# Fitting a minibinder to a bacterial Hsp90 activator homologue

The starting design is a helical minibinder of 88 residues that lays its fourth helix across a largely hydrophobic surface, with its first, third and fifth helices adding contacts around it. Its target is a bacterial Activator of Hsp90 ATPase homologue 1/2-like C-terminal domain-containing protein. All structures and binding effects here are computed predictions, not laboratory measurements.

Target sequence: MNKLFVDKTIEINAPITVVWDTITKPEYTGQWAQEFSSGGPQFHIESDWTLGSPVLWKGKDGTTVVEGNVTASEPNKLLRFTVFDVRSEERPLVTEEDGITLRLSMVNGKTELHVLQGDFSVMSEGEKYRDASAEIWDKVLIKVKEMAEKED

Starting binder: SFEDILREMLRFLEEAIARDDNPEAREIAEKVRELLDNLEMPGLGSAISEVMREMWRYFERHPELAPSEEDMLRLSFSHFFDYYYFRR

Computed backbone of the complex, before any changes:
């Protein structure tokens, strides 16, 4: 079966360290990640962003509805983490490629942010859900770019 | 599924309408019903996001009619993470 991933890249005119901070600091995660909720309640993503650390999606009242773990972390370069509903009774076996992967690199004097999310091929109608997630990532990536370029 | 998301949206709106019958909430509920009648349409995910944004703006203006914060967060994230990471 062919793998199905969101695979998006955006060019950001800001230093890698600024983009990394935009992605990882909770004062910023609550801004760009808001696009995932279609304007829902305020939340932020909380993590130490070190290998094995929890990644928690928390509302203002401290409610956690999504959790995962960091599966790769190279500061200013690579971040990978899983996402699960805290109410899930079973969790699928996660390969090294599963979850959300964010990679930063320098290309032509600017920062390139690469997003990979999947694998949707294990889902019934996986292409439909991959396409929906890709549309949300388009908005999220534009927000990250705007924030990082403003902070630079 | 997208159908499950739409039915939960409709449940929130119908509960709000039962407590305060508002034409705006009825219009949003009708948009949800139209999407439920068209589950095979192209771009359904984007259409759901647009109606969901309208619904959240309605509840922001009418917080006494809104679902719990946990229910709202779970629905919001299920749209993004529903099938793979929220499934058992």
């Amino acid at each position: 079966m062919n793998k199905l991933f969101v695979d998006k890249t955006i060019e950001i005119n800001a230093p890698i360290t600024v983009v990394w901070d935009t992605i990882t600091k909770p004062e910023y995660t609550g801004q760009w990640a808001q696009e995932f909720s279609s304007g829902g309640p305020q939340f932020h993503i909380e993590s130490d962003w070190t290998l094995g650390s929890p990644v928690l999606w928390k509302g203002k009242d401290g409610t956690t509805v999504v959790e995962g773990n960091v599966t790769a972390s190279e500061p200013n370069k690579l971040l990978r983490f899983t996402v699960f509903d805290v109410r899930s009774e079973e969790r699928p076996l996660v390969t090294e490629e599963d979850g959300i992967t964010l990679r930063l690199s320098m290309v032509n004097g600017k920062t390139e942010l690469h997003v990979l999310q999947g694998d949707f091929s294990v889902m019934s109608e996986g292409e439909k859900y991959r396409d929906a997630s890709a549309e949300i990532w388009d908005k999220v990536l534009i927000k990250v770019k705007e924030m990082a370029e403003k902070e630079d | 599924s997208f159908e499950d998301i739409l039915r939960e949206m409709l449940r929130f709106l119908e509960e709000a309408i039962a407590r305060d019958d508002n034409p705006e909430a009825r219009e949003i509920a009708e948009k949800v019903r139209e999407l439920l009648d068209n589950l095979e349409m192209p771009g359904l995910g984007s259409a759901i996001s647009e109606v969901m944004r309208e619904m959240w703006r309605y509840f922001e203006r009418h917080p006494e009619l809104a679902p719990s914060e946990e229910d709202m967060l779970r629905l919001s994230f299920s749209h993004f993470f529903d099938y793979y990471y929220f499934r058992r």

On the binder's fourth helix, L73, F77, F80 and F81 meet target residues including F36, F43, W57, V65 and I136. Beside them, binder E70 and R74 form salt bridges with target R87 and D85, respectively. Each design is compared with the reference, the best design so far, which at first is this one.

## The fifth helix and the target's glycine loop

Take D to S at position 82 with Y to P at position 83: does predicted binding drop? No, it holds steady, and the reference stays. Binder Y83 rests on target M123, whereas proline finds no lasting partner. In the binder's preceding loop, S82 grazes M123 where D82 has no steady contact. The tyrosine's packing appears dispensable.

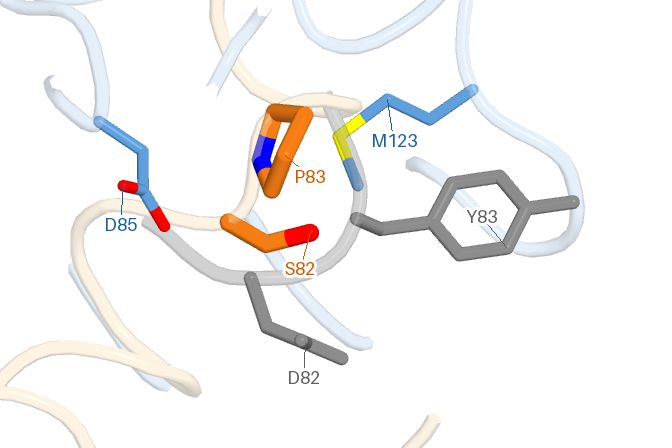
Binder D82 to S and Y83 to P near target D85 and M123, with the old binder laid onto the new pose, old side chains gray, new ones orange and target residues blue. Each close-up shows one of several predicted models, with close polar atoms joined by dashes; some don't hold up in repeat predictions, and the text doesn't count them.

Do W to N at position 56 and M to Q at position 72 make the binder stick better? Yes, predicted binding improves, and both edits enter the reference. Binder W56 lies against target G39 and G40 and hydrogen-bonds to the backbone of S37. Asparagine keeps all this and adds a bond to the backbone of S38, while binder Q72 sits on target P41 as methionine does. A small amide plausibly suits the exposed backbone of this glycine loop, though neither edit is tested alone.

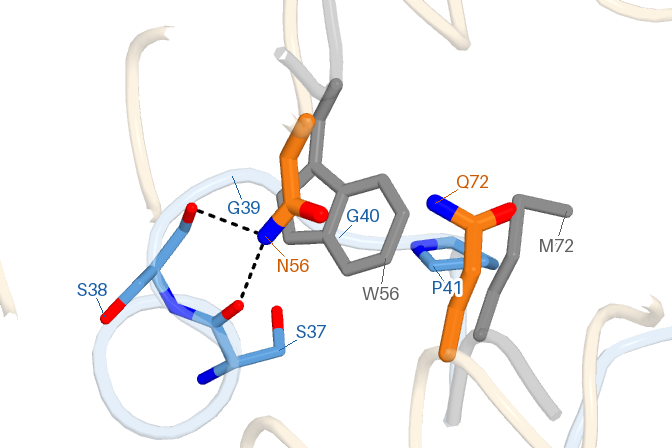
Binder W56 to N and M72 to Q beside target S37, S38, G39, G40 and P41.

Is the interaction likely to be reinforced by Y to I at position 83 and F to R at position 86? No, it is predicted to stay as it is, so neither is kept. Binder position 83 moves from target M123 and Y129 to D85. Position 86 trades packing on target V66, F84 and D85 for a salt bridge with E89. The gains and losses may simply cancel.

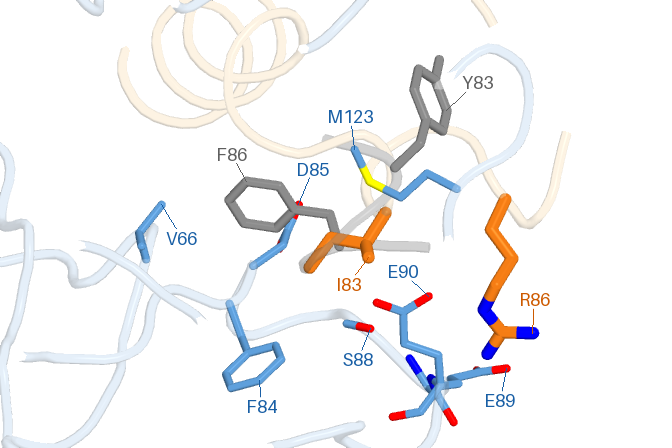
Binder Y83 to I and F86 to R with target V66, F84, D85, E89 and M123.

## The charged rim and the third helix

What do N to Y at position 56 and R to Y at position 74 do to binding? They impair it in the prediction and are left out. Binder Y56 still covers the glycine loop but lacks asparagine's backbone hydrogen bonds. Binder Y74 stays against target D85 and R87, but it leaves V65 and, being neutral, cannot form the salt bridge to D85. Either edit could be responsible.

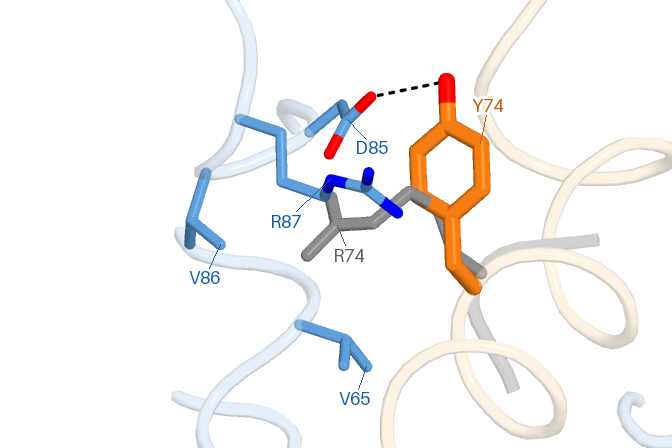
Binder R74 to Y among target V65, D85, V86 and R87.

Do S to Y at position 49 and R to Y at position 88 improve affinity? No, computed affinity is steady, and the reference stands. Both original residues only brush the target. Binder Y49 now reaches target S38, I136 and K139, and binder Y88 lies on target E90 and P92. Elsewhere, the hydrogen bond from the backbone of binder L39 to target K128 disappears. Extra packing at the edges need not bring a net gain.

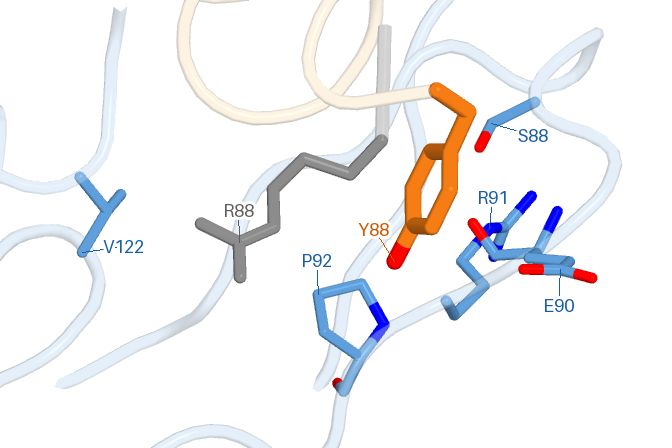
Binder R88 to Y near target S88, E90, R91, P92 and V122.

How would R to Y at position 74, on its own, change the interaction? It is predicted to weaken it, so arginine stays. The salt bridge to target D85 and the contact with V65 vanish again, and a new bridge from binder D71 to target R87 does not make up for the edit. Arginine probably fits because it offers both a long stem for the valine and a positive tip for the aspartate.

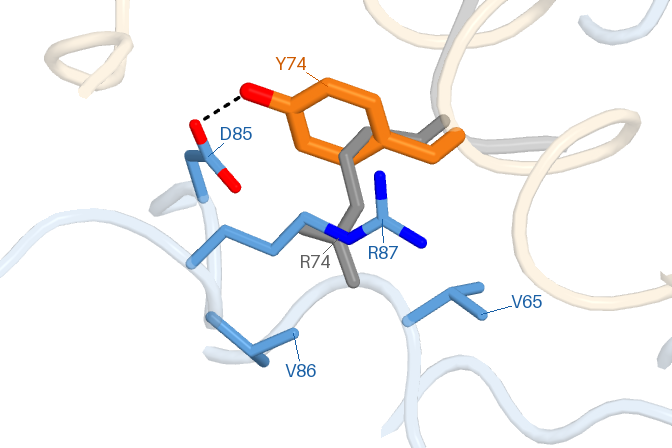
Binder R74 to Y as a single edit, with target V65, D85, V86 and R87.

## The aromatic core and its flanks

Consider I to V at position 5 with F to Y at position 80: does predicted binding drop? No, it climbs, and this design becomes the reference. Binder Y80 keeps the ring against target F36 and I136 and the backbone hydrogen bond to S133, and it gains a hydrogen bond to S38. Neither residue at binder position 5 makes steady contact. A hydroxyl finding a partner beside a hydrophobic patch is an attractive explanation, but an indirect effect of the valine remains possible.

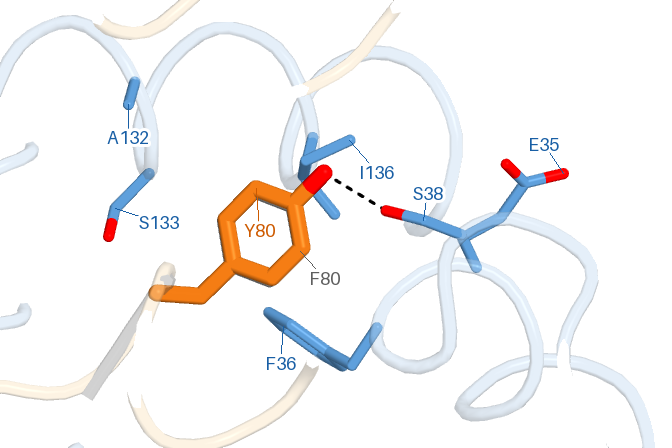
Binder F80 to Y among target F36, S38, S133 and I136.

Does the binder hold on better with G to M at position 45 and D to I at position 82? No, modelled binding is worse, and both are set aside. Binder M45 settles on target A132, which glycine hardly reaches, and binder I82 touches target M123 as aspartate does. Binder F81, however, loses target V83. The added bulk may disturb the seating of the core.

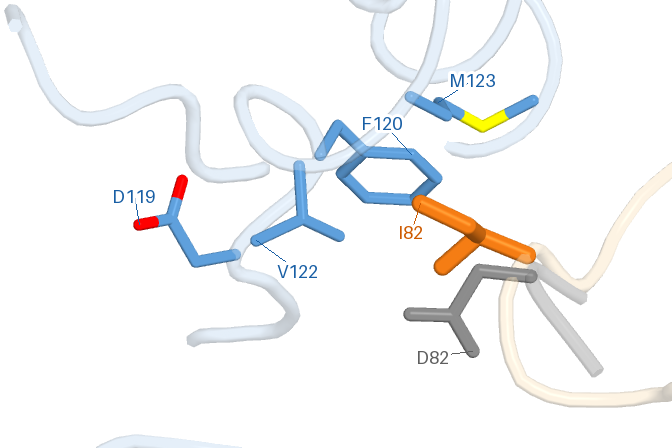
Binder D82 to I near target D119, F120, V122 and M123.

Are E to Y at position 69 and Y to L at position 85 likely to reinforce the interaction? No, the prediction has it severely undermined, and the reference stays. Binder Y69 keeps target P41, adds G59 and D61, and bonds to the backbone of Q42 and K60. Binder L85 skims target V83, F84 and P92, where the reference's tyrosine has no steady contact. Meanwhile, binder E70 and R74 lose their salt bridges, and binder N56 loses its bond to target S37. The new contacts seem to cost more valuable ones.

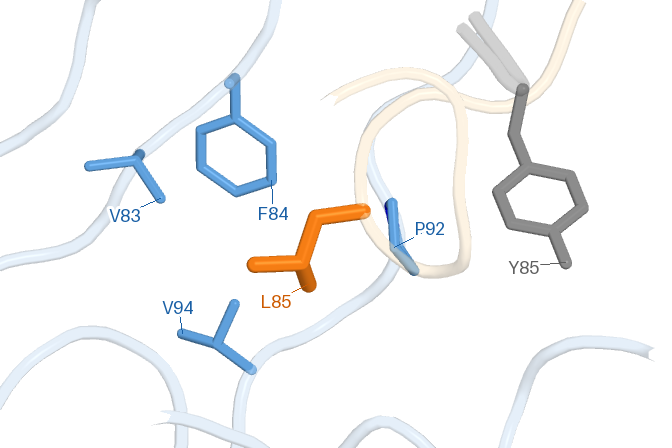
Binder Y85 to L near target V83, F84, P92 and V94, with the old binder laid onto the new pose.

What happens to binding with S to K at position 46 and F to R at position 77? It is greatly impaired in the prediction, and neither edit is kept. In the reference, binder S46 hydrogen-bonds to target E135, and binder F77 nestles among target F36, F43, W57, V65 and V66. The edited binder cannot be placed reliably, so its contacts are unknown. Burying a charge in that hydrophobic pocket is a likely cause, although the lysine may contribute.

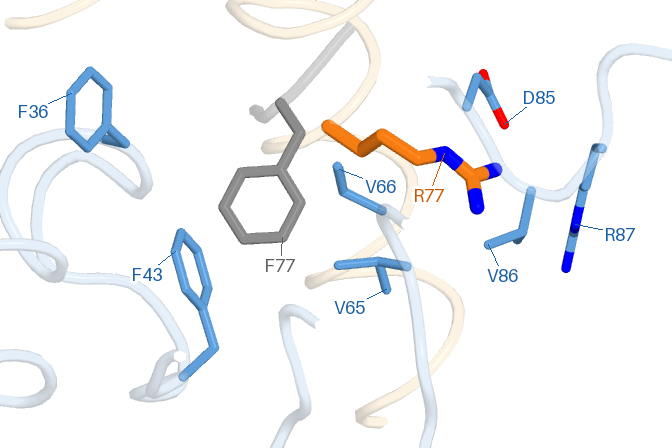
Binder F77 to R with target F36, F43, V65, V66 and D85.

Would affinity benefit from N to Y at position 56 and S to F at position 76? No, predicted affinity drops sharply, leaving the reference in place. Binder N56 and S76 both hydrogen-bond to the backbone of the target's glycine loop, and the two rings touch that loop without making those bonds. Binder F77 also loses target F36, and binder Y80 its bond to target S133. This stretch appears to prefer small polar side chains.

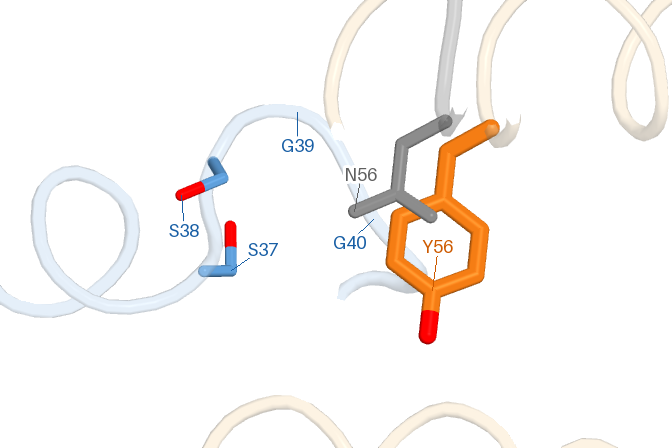
Binder N56 to Y against target S37, S38, G39 and G40.

## Around the ends of the fourth helix

How would D to G at position 82 alter the interaction? In the model it makes little difference, and aspartate stays. Binder D82 leans on target M123, while glycine only grazes M123 and Y129. The backbone hydrogen bond to target Y129 passes from binder F2 to S1. The side chain at position 82 seems to contribute little.

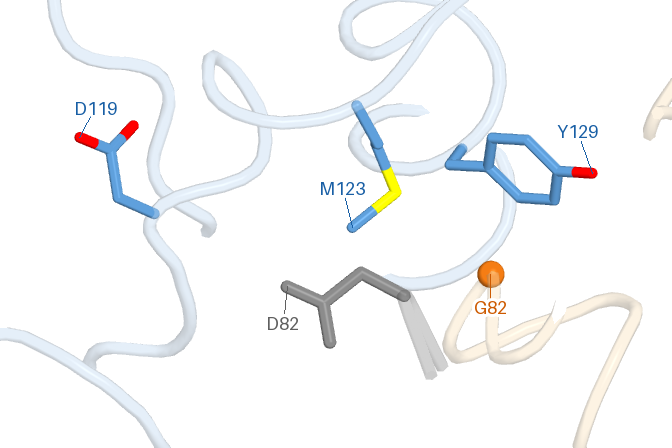
Binder D82 to G near target D119, M123 and Y129.

Now judge M to T at position 52 with D to W at position 82: does predicted binding drop? Yes, it drops, and both are left behind. Binder position 52 touches target S38 either way, while position 82 shifts from target M123 to D85. Several contacts appear elsewhere, so the contacts do not readily explain the decline.

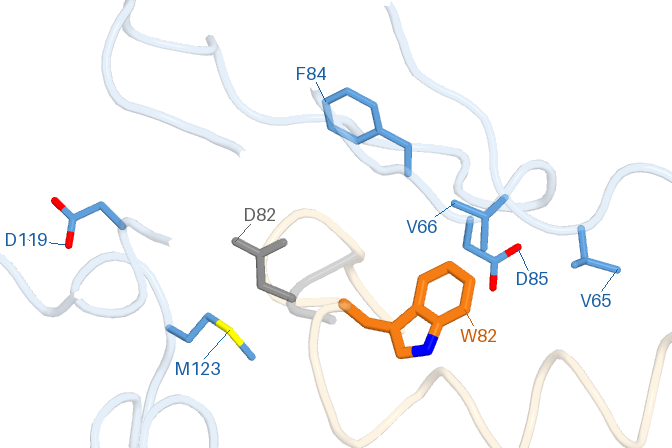
Binder D82 to W with target F84, D85, D119 and M123.

Does E to D at position 69 make the binder stick better? Yes, computed binding improves, and the edit joins the reference. Both side chains rest on target P41 and carry the same charge, but aspartate is one methylene shorter. Elsewhere, binder F2 regains target A132. The gain belongs to this edit, yet its local contacts do not reveal why.

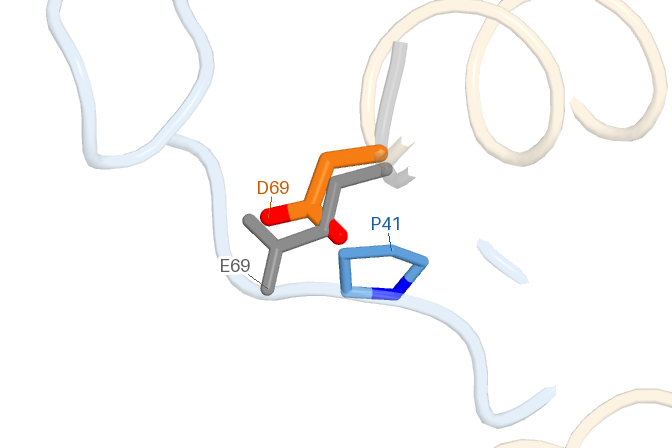
Binder E69 to D beside target P41.

## The fifth helix and outlying positions

Is reinforcement likely from Y to D at position 83 and Y to F at position 85? No, the interaction is predicted to suffer, and the reference stands. The binder's tyrosines make only glancing contact, Y83 with target V83 and Y85 with target G118. Binder D83 now rests on target M123 and binder F85 on target V83 and F84, while binder F2 loses target A132. With packing gained locally, the cause is unclear.

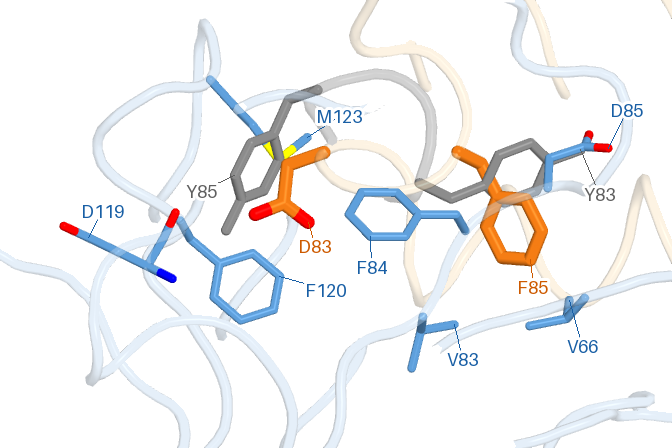
Binder Y83 to D and Y85 to F near target V83, F84 and M123, with the old binder laid onto the new pose.

What is the effect of G to Y at position 45 and F to Y at position 86? Predicted binding is heavily impaired, and neither is adopted. Binder Y45 presses on target A132, and binder Y86 keeps target F84 but exchanges P92 for D85. Binder F2 loses A132, and binder E40 loses its salt bridge to target K128. A ring in place of glycine may crowd this corner, though the edits are not separated.

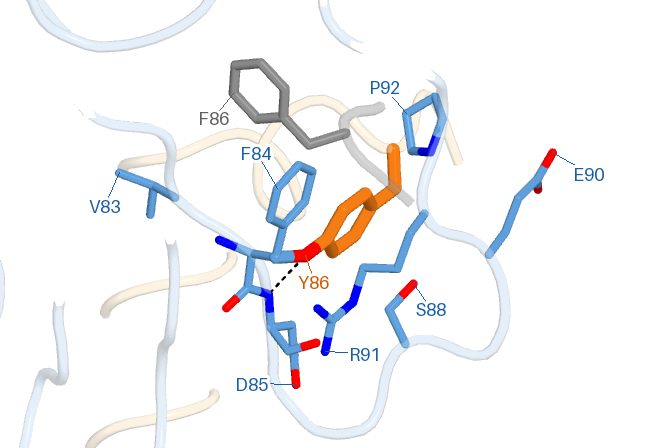
Binder F86 to Y among target V83, F84, D85 and P92.

Do A to I at position 18 and F to Y at position 86 raise affinity? No, expected affinity falls, and the reference is unchanged. Binder position 18 has no lasting target contact in either form. Binder F86 lies on target F84 and P92, whereas Y86 merely brushes D85, and binder R74 loses its packing on that aspartate. Both designs containing Y86 fare worse, which casts suspicion on the hydroxyl without isolating it.

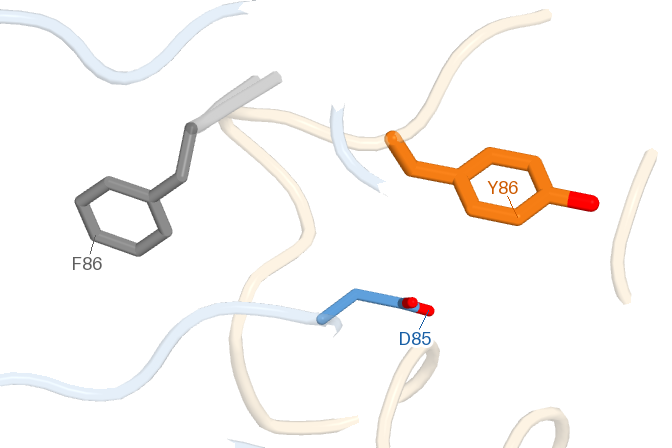
Binder F86 to Y near target D85, with the old binder laid onto the new pose.

## The whole interface

The best design carries I to V at position 5, W to N at position 56, E to D at position 69, M to Q at position 72 and F to Y at position 80. It is predicted to bind far better than the start, and its interface is modelled with confidence.

Final binder: SFEDVLREMLRFLEEAIARDDNPEAREIAEKVRELLDNLEMPGLGSAISEVMREMNRYFERHPELAPSDEDQLRLSFSHYFDYYYFRR

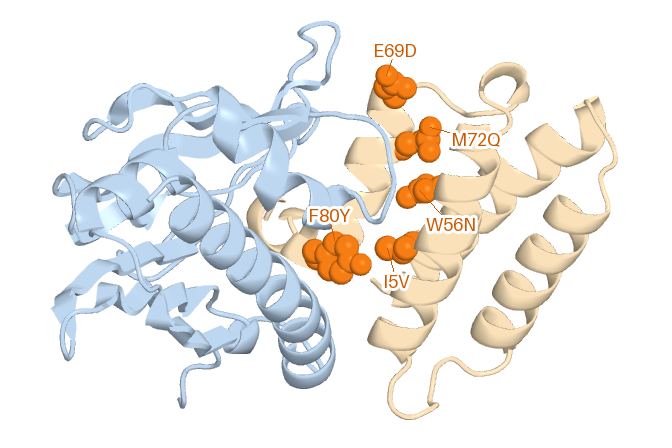
The final complex, with the target pale blue, the binder pale orange and side chains that differ from the start as orange spheres.

The predictions favor a hydrophobic face on the binder's fourth helix, with L73, F77, Y80 and F81 covering the target around F36, F43, W57 and V65, and Y80 also bonding to target S38. Around this core, they favor small polar residues at binder positions 56 and 76 for the glycine loop's backbone, arginine at 74 opposite target D85, and aspartate over glutamate at 69. The best design also retains binder E70 against target R87, and phenylalanines at binder positions 2 and 86.

The predictions argue against tyrosine at binder position 74. Less certainly, because the evidence comes from paired edits, they disfavor a charge at 77, rings at 56, 69 and 76, bulky hydrophobic residues at 45 and 82, and tyrosine at 86. Above all, they favor preserving the core and its neighboring polar bonds over adding bulk at the edges.